The target was a putative restriction endonuclease domain-containing protein from Bacillota.

Target sequence: MYPAPFSVNLDADDENWVEPDISVICDKTKLTDKGCKGAPDFVIEIASPSSRKMDYSTKNALYSNAGVREYWIVDTEKERTTVYRYEEDAAPVIYLFNQEIMIGIYGDLTITIADLLD

Starting antibody Fv, numbered sequentially along each chain: VH: QVQLQQSGPRLVRPSQTLSLTCAISGDSISRRYLFWSWIRQSPSRGLEWLGRTYLTRRWVNDYAVSVKSRITVNPDTSRNQFTLQLNSVTPEDTALYYCARPSPGYIYPGPDFAYWGQGTLVTVSS VL: QSALTQPASVSGSPGQSITISCTGTSSDVEYLDLVSWYQQHPDKAPKVLLYEVDERPSGVSSRFSGSKSGNTASLTISGLQAEDQADYHCSSLLNPTTVVFGGGTKLTVL

A model of the two together, with the target as the first chain:
Amino acid sequence: MYPAPFSVNLDADDENWVEPDISVICDKTKLTDKGCKGAPDFVIEIASPSSRKMDYSTKNALYSNAGVREYWIVDTEKERTTVYRYEEDAAPVIYLFNQEIMIGIYGDLTITIADLLD
Amino acid sequence: QVQLQQSGPRLVRPSQTLSLTCAISGDSISRRYLFWSWIRQSPSRGLEWLGRTYLTRRWVNDYAVSVKSRITVNPDTSRNQFTLQLNSVTPEDTALYYCARPSPGYIYPGPDFAYWGQGTLVTVSS
Amino acid sequence: QSALTQPASVSGSPGQSITISCTGTSSDVEYLDLVSWYQQHPDKAPKVLLYEVDERPSGVSSRFSGSKSGNTASLTISGLQAEDQADYHCSSLLNPTTVVFGGGTKLTVL
Repeated sequence: MYPAPFSVNLDADDENWVEPDISVICDKTKLTDKGCKGAPDFVIEIASPSSRKMDYSTKNALYSNAGVREYWIVDTEKERTTVYRYEEDAAPVIYLFNQEIMIGIYGDLTITIADLLD
Repeated sequence: QVQLQQSGPRLVRPSQTLSLTCAISGDSISRRYLFWSWIRQSPSRGLEWLGRTYLTRRWVNDYAVSVKSRITVNPDTSRNQFTLQLNSVTPEDTALYYCARPSPGYIYPGPDFAYWGQGTLVTVSS
Repeated sequence: QSALTQPASVSGSPGQSITISCTGTSSDVEYLDLVSWYQQHPDKAPKVLLYEVDERPSGVSSRFSGSKSGNTASLTISGLQAEDQADYHCSSLLNPTTVVFGGGTKLTVL
């Protein structure tokens, strides 16, 4: 798990660099001395009022197209988490901070955002 | 600039299939996670969301439980449109039908239907 | 019957404030933080006024405001005007894949 700053070259082409707030990489062969080459498995963005539109639109499309498997938008102002499980081919699911969220790519690992925000 | 233009027959006989088309201009139906919905309105039921189609890695549908057994919503990417088919109609399906989509360029999971078609009043009668 | 309940009608005089409620009637309606409000004049399609409880799209008057308390969302119209006479609808998610509308409220401006 890699918090920002952590550079990700989404297409492994040196042209599409992003710095997700949190990145989880299962395939360690993607790790370089500059960050990650290719898509992380799981990305979390922490939304602010100024980033919210980009997180739901531009970043969502970038991560989906690059082969990211799961994408969360955690909005601390709105107190919700939007979960895109790209491999499930379904609408995103919205969770309140007191709800348990299963990390789909791990099967039985869960996170409750409220427990992390004391 | 985004416009939703509806077409289709206004009179349908009981037991037949209601079919409507929503043509899109100023945007693309193929934008990922953009939810294209059908909604109907009648005096007795008010506004009733029927279902939607959207693109992930493939085209996906979600349907309201009340019509799930009878409804199909299909995208037509070559014509930049989507259709409603409602099978085995009864007079209770008489309503004003709308197509709708959420806010422009904004892939948001909540119901914020910013764009609506002009509406098609469909009468189901023998 | 809808999982979201609105009063059938409300009325007010020009210049006053009125409030329209939208109450979840089922434990399954958890997404009131996503409630939207629509104004509908006769023979017109609905027009979105608010989304996410209190977010106002560009071009919508600041006289329209929203709030939520417990299982009830509210639309408030301040400085009531004759053109505010219309039907008002709330909507939210029933579950992650299903949208629901309230029954609608007819506003009469006296």

All structures and binding changes were predicted computationally, and none was measured.

The first design combined heavy R52->K in CDR-H2 with heavy Y108->K in CDR-H3. The arginine had only grazed target A91, whereas the tyrosine had rested against target Y56 and R80. The pair was expected to reduce affinity greatly, leaving the starting Fv as the running best. No reliable pose emerged. Replacing an aromatic ring with a positive charge near target R80 may have been unfavorable, but the two mutations were not separated.

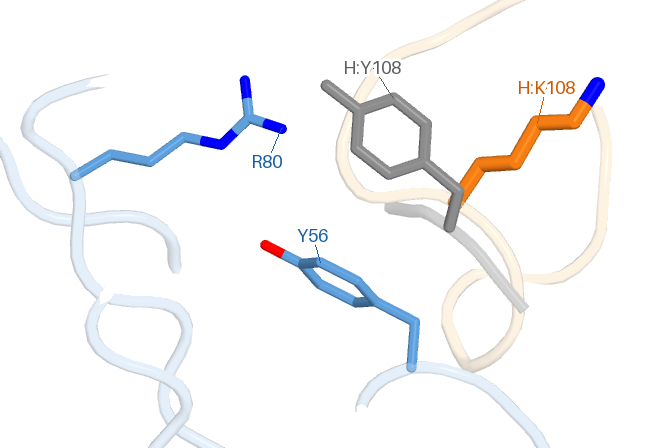
Heavy Y108->K is shown with the old side chain in gray, the new one in orange, and target Y56 and R80 in blue. The close-ups each come from a single predicted structure, whose polar contacts are dashed; a bond that most other predictions lack is treated as absent in the text.

Heavy Y54->I replaced a CDR-H2 tyrosine that contacted target A90 and A91 and hydrogen-bonded to the latter's backbone. Affinity was expected to stay about the same, and the mutation was not kept. The isoleucine lay against target P92, while heavy T56 lost its hold on target D89. New packing, here and from heavy R57 and Y106, may have offset the lost hydrogen bonds.

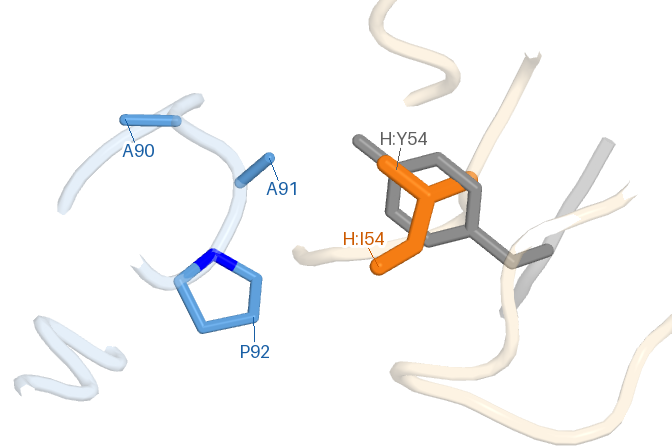
Heavy Y54->I is shown with target A90, A91 and P92.

Heavy R57->V removed a CDR-H2 arginine that hydrogen-bonded to the backbone of target Y86 and E87 and formed a salt bridge with target D89. This design was expected to reduce affinity and was set aside. The complex could not be modelled confidently, plausibly because valine has neither the reach nor the charge for those interactions.

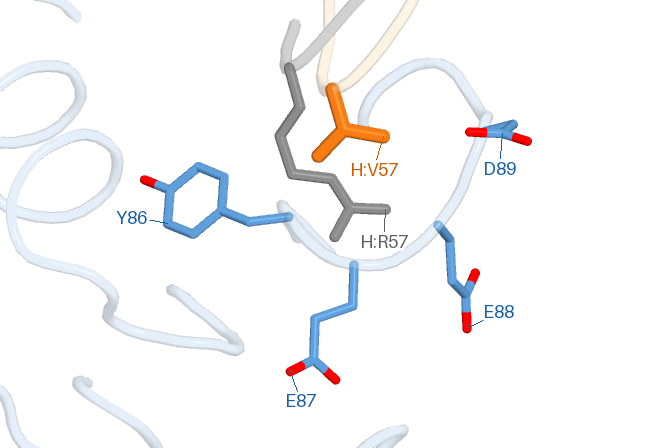
Heavy R57->V is shown with target Y86, E87, E88 and D89.

Light E52->A and light E55->D were made together in CDR-L2. Both glutamates had formed salt bridges with target K78, and light E52 also with target R80. A reduction in affinity was expected, so both glutamates stayed. The pose was uncertain, but removing one acid and shortening the other probably weakened pairing with this basic patch.

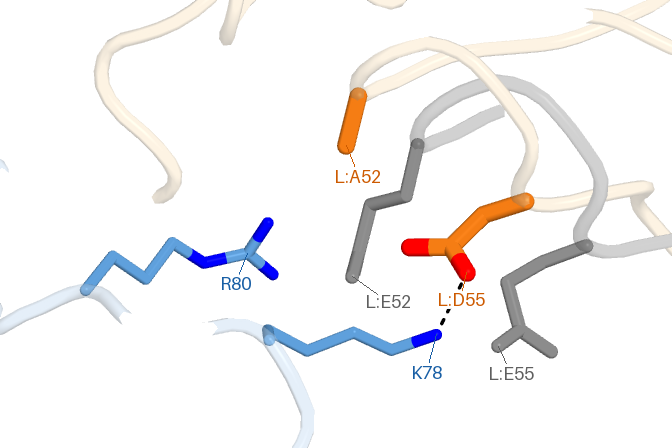
Light E52->A and E55->D are shown with target K78 and R80.

Light E30->R reversed the charge of a CDR-L1 residue that hydrogen-bonded to target Q99. It was expected to enhance affinity, and this design became the running best. The arginine bonded to the backbone of target I94 and lay against target L96, suggesting that engaging this strand was worth more than the original loop contact.

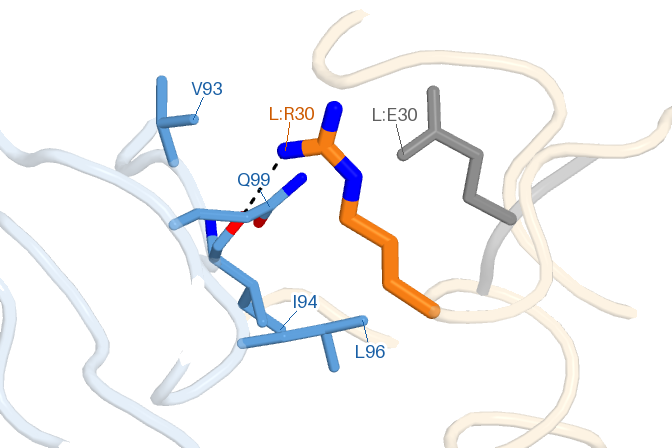
Light E30->R is shown with target V93, I94, L96 and Q99.

Heavy F35->V shortened a CDR-H1 side chain that touched target A91. The mutation was expected to reduce affinity sharply and was dropped. No dependable pose was obtained. The lost contact alone hardly explained so large an effect, and the ring may also have supported the neighboring antibody loops.

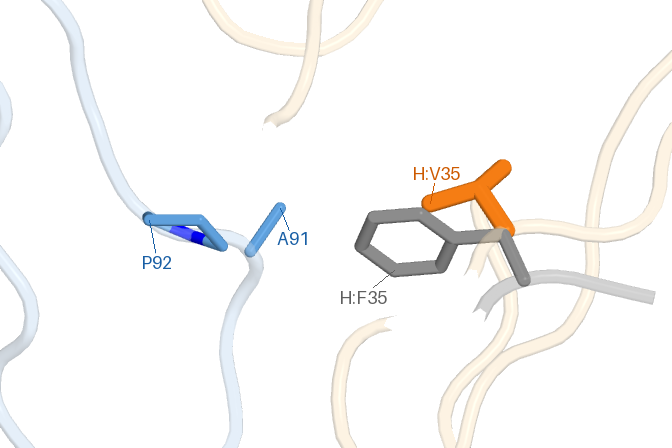
Heavy F35->V is shown with target A91 and P92.

The next design paired heavy Y106->V in CDR-H3 with light P57->A in CDR-L2. The tyrosine had only brushed target K53 and Y56, and the proline had made no persistent contact. Expected affinity was essentially unchanged, and neither mutation was retained. Neither new residue engaged the target consistently, in keeping with peripheral roles.

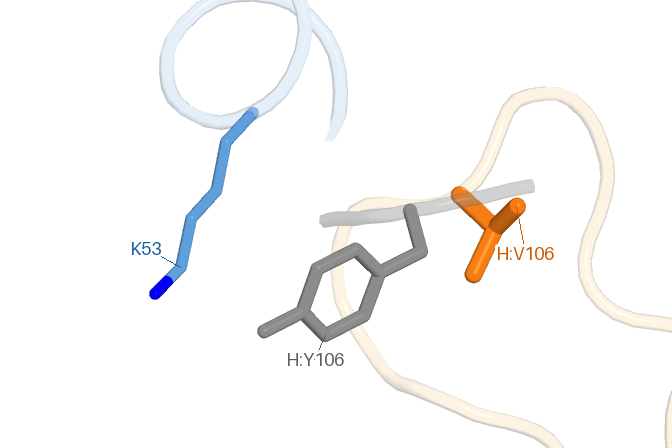
Heavy Y106->V is shown with target K53.

Heavy Y106->G was then combined with light R30->Q, replacing the same marginal tyrosine and the arginine that met target I94 and L96. Together they were expected to enhance affinity, and both entered the running best. The glutamine preserved the strand contacts and added a hydrogen bond to target Q99, while the glycine just grazed target Y56. The added bond, greater freedom in CDR-H3, or both could have been responsible.

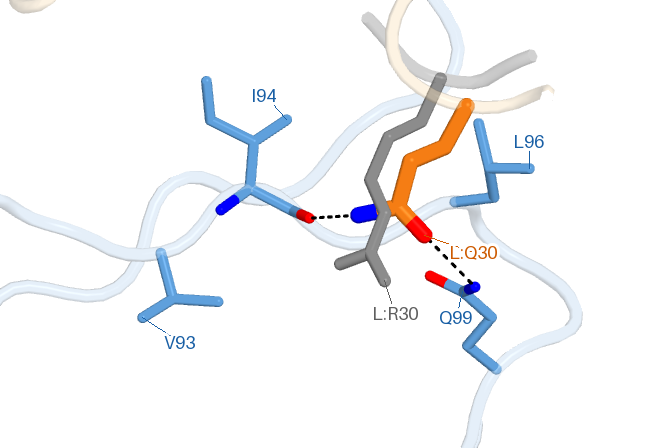
Light R30->Q is shown with target V93, I94, L96 and Q99.

Heavy Y108->Q exchanged the ring lying against target Y56 for an amide. A large reduction in affinity was expected, and the tyrosine was kept. The glutamine made only glancing contact with target Y56 and Y84, suggesting that this site needed a broad aromatic surface.

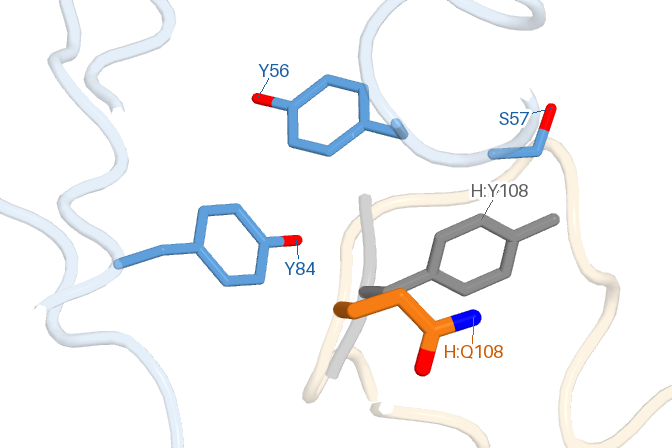
Heavy Y108->Q is shown with target Y56, S57 and Y84.

Heavy T56->G in CDR-H2 was tested with light Q30->E. The threonine had hydrogen-bonded to target D89, and the glutamine had engaged target I94, L96 and Q99. This combination was expected to reduce affinity greatly and was not adopted. The glycine made no lasting contact, heavy R57 lost part of its grip on target D89, and the glutamate scarcely reached target L96 and Q99. Either mutation could have contributed, since glycine lacks the hydroxyl and a charged glutamate side chain cannot donate a hydrogen bond to a backbone carbonyl.

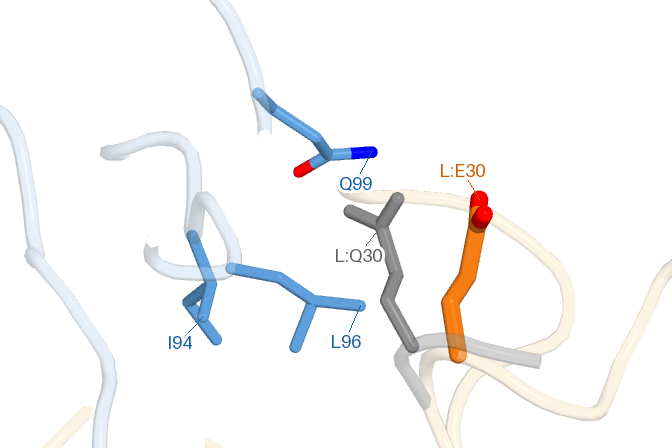
Light Q30->E is shown with target I94, L96 and Q99.

Heavy Y108->W enlarged the ring that contacted target Y56. It was expected to reduce affinity, so the running best stood. The tryptophan still met target Y56, and heavy I107 and P109 gained contacts with target S57 and I94, respectively. These contacts did not explain the loss, although the milder penalty than with glutamine fitted a preference for an aromatic ring of tyrosine's size.

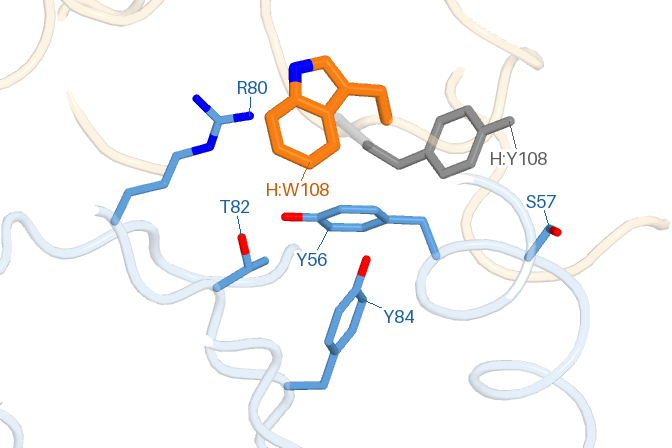
Heavy Y108->W is shown with target Y56, S57, R80, T82 and Y84.

Heavy R57->K conserved the charge of the arginine that linked target Y86, E87 and D89. The design was expected to reduce affinity and was discarded. Only the hydrogen bond from the residue's own backbone to target D89 survived. Taken with the valine result, this suggested that the site depended on arginine's branched guanidinium group, which can bond to several partners at once.

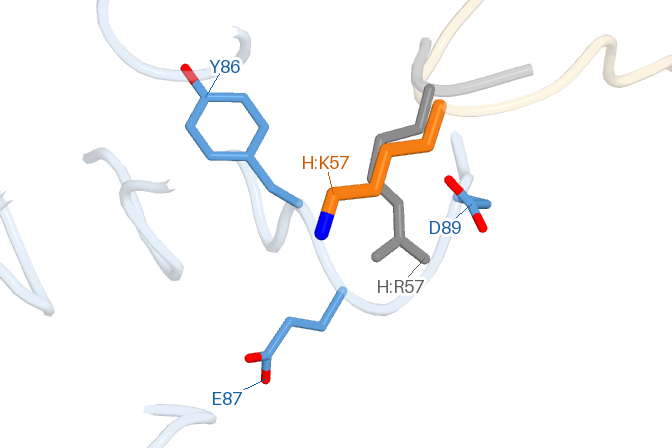
Heavy R57->K is shown with target Y86, E87 and D89.

Heavy R32->N in CDR-H1 accompanied heavy R58->D in CDR-H2. The former arginine had hydrogen-bonded to target S64 and N65, and the latter had formed a salt bridge with target D89. Reduced affinity was expected, and neither mutation was carried forward. The asparagine only skimmed target N65, the aspartate sat close to target D89, and heavy R57 shifted from target E87 toward the backbone of target S64 and V68. Repulsion between the aspartates was a plausible cause, though it was not isolated.

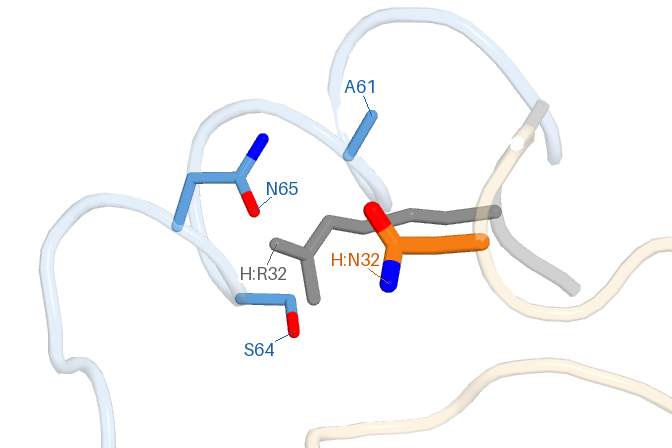
Heavy R32->N is shown with target A61, S64 and N65.

Heavy R32->F put an aromatic ring in place of the same arginine bonded to target S64 and N65. This mutation was expected to enhance affinity and joined the running best. The phenylalanine nestled against target N60, A61, S64 and Y86. Heavy Y33 gained packing and a backbone hydrogen bond at target A90, while heavy F35 lost contact with target A91. Covering this helical surface with a nonpolar ring apparently outweighed the polar bonds given up.

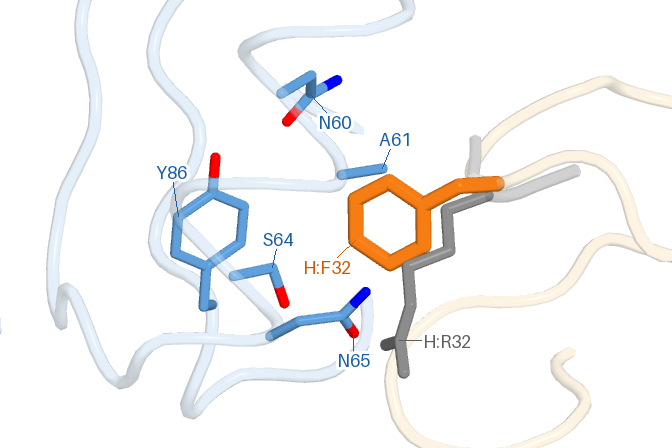
Heavy R32->F is shown with target N60, A61, S64, N65 and Y86.

Heavy P109->Y replaced a CDR-H3 proline that rested on target P92. Little change in affinity was expected, and the proline remained. The tyrosine reached both target P92 and I94, but heavy Y54 lost its packing against target A91 and light E55 approached the like-charged target E77. These gains and losses may have cancelled.

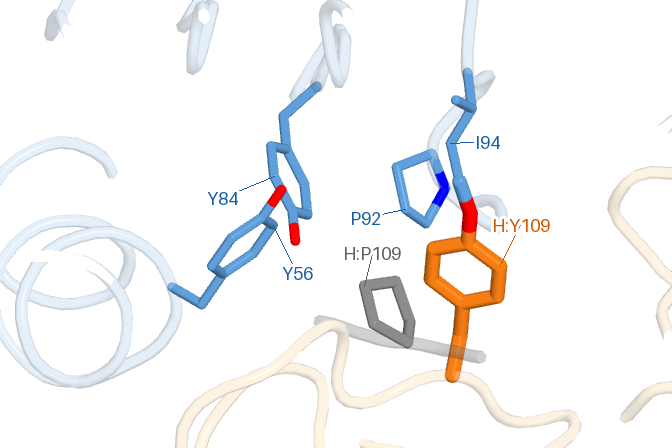
Heavy P109->Y is shown with target Y56, Y84, P92 and I94.

The best design overall carried heavy R32->F, heavy Y106->G and light E30->Q. Its modelled interface was confident, and the mutations together were expected to enhance affinity greatly over the starting Fv.

Final sequence: VH: QVQLQQSGPRLVRPSQTLSLTCAISGDSISRFYLFWSWIRQSPSRGLEWLGRTYLTRRWVNDYAVSVKSRITVNPDTSRNQFTLQLNSVTPEDTALYYCARPSPGGIYPGPDFAYWGQGTLVTVSS VL: QSALTQPASVSGSPGQSITISCTGTSSDVQYLDLVSWYQQHPDKAPKVLLYEVDERPSGVSSRFSGSKSGNTASLTISGLQAEDQADYHCSSLLNPTTVVFGGGTKLTVL

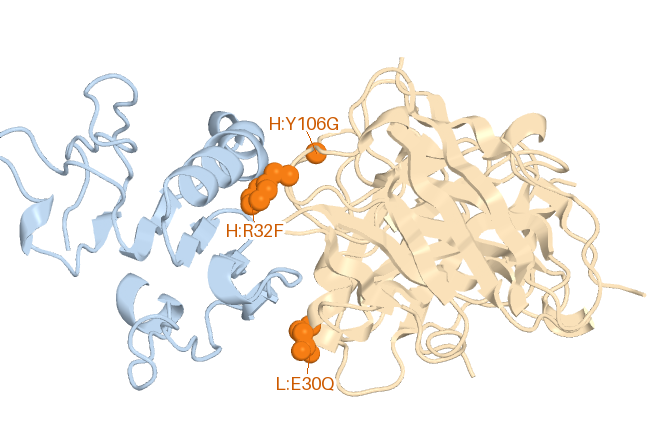
The final complex is shown with the target in pale blue, the binder in pale orange, and side chains that differ from the start as orange spheres.

The predictions favored a binder that combined aromatic packing on the target's helices with complementary charges at its loops. Phenylalanine suited heavy 32, against target N60, A61, S64 and Y86, and tyrosine suited heavy 108, against target Y56. Phenylalanine was also preferred at heavy 35, perhaps for structural support. Around target D89, the models favored arginine specifically at heavy 57. Evidence from paired mutations also supported heavy T56 and R58 there, light E52 and E55 opposite target K78 and R80, and glycine at heavy 106. Light 30 fared best with a hydrogen-bond donor able to lie against target L96, although only that packing persisted in the final model. Heavy 54 and 109 tolerated the replacements tried without benefit. The predictions disfavored acids at light 30 or beside target D89, valine at heavy 35, and even the conservative choices of lysine at heavy 57 and tryptophan at heavy 108.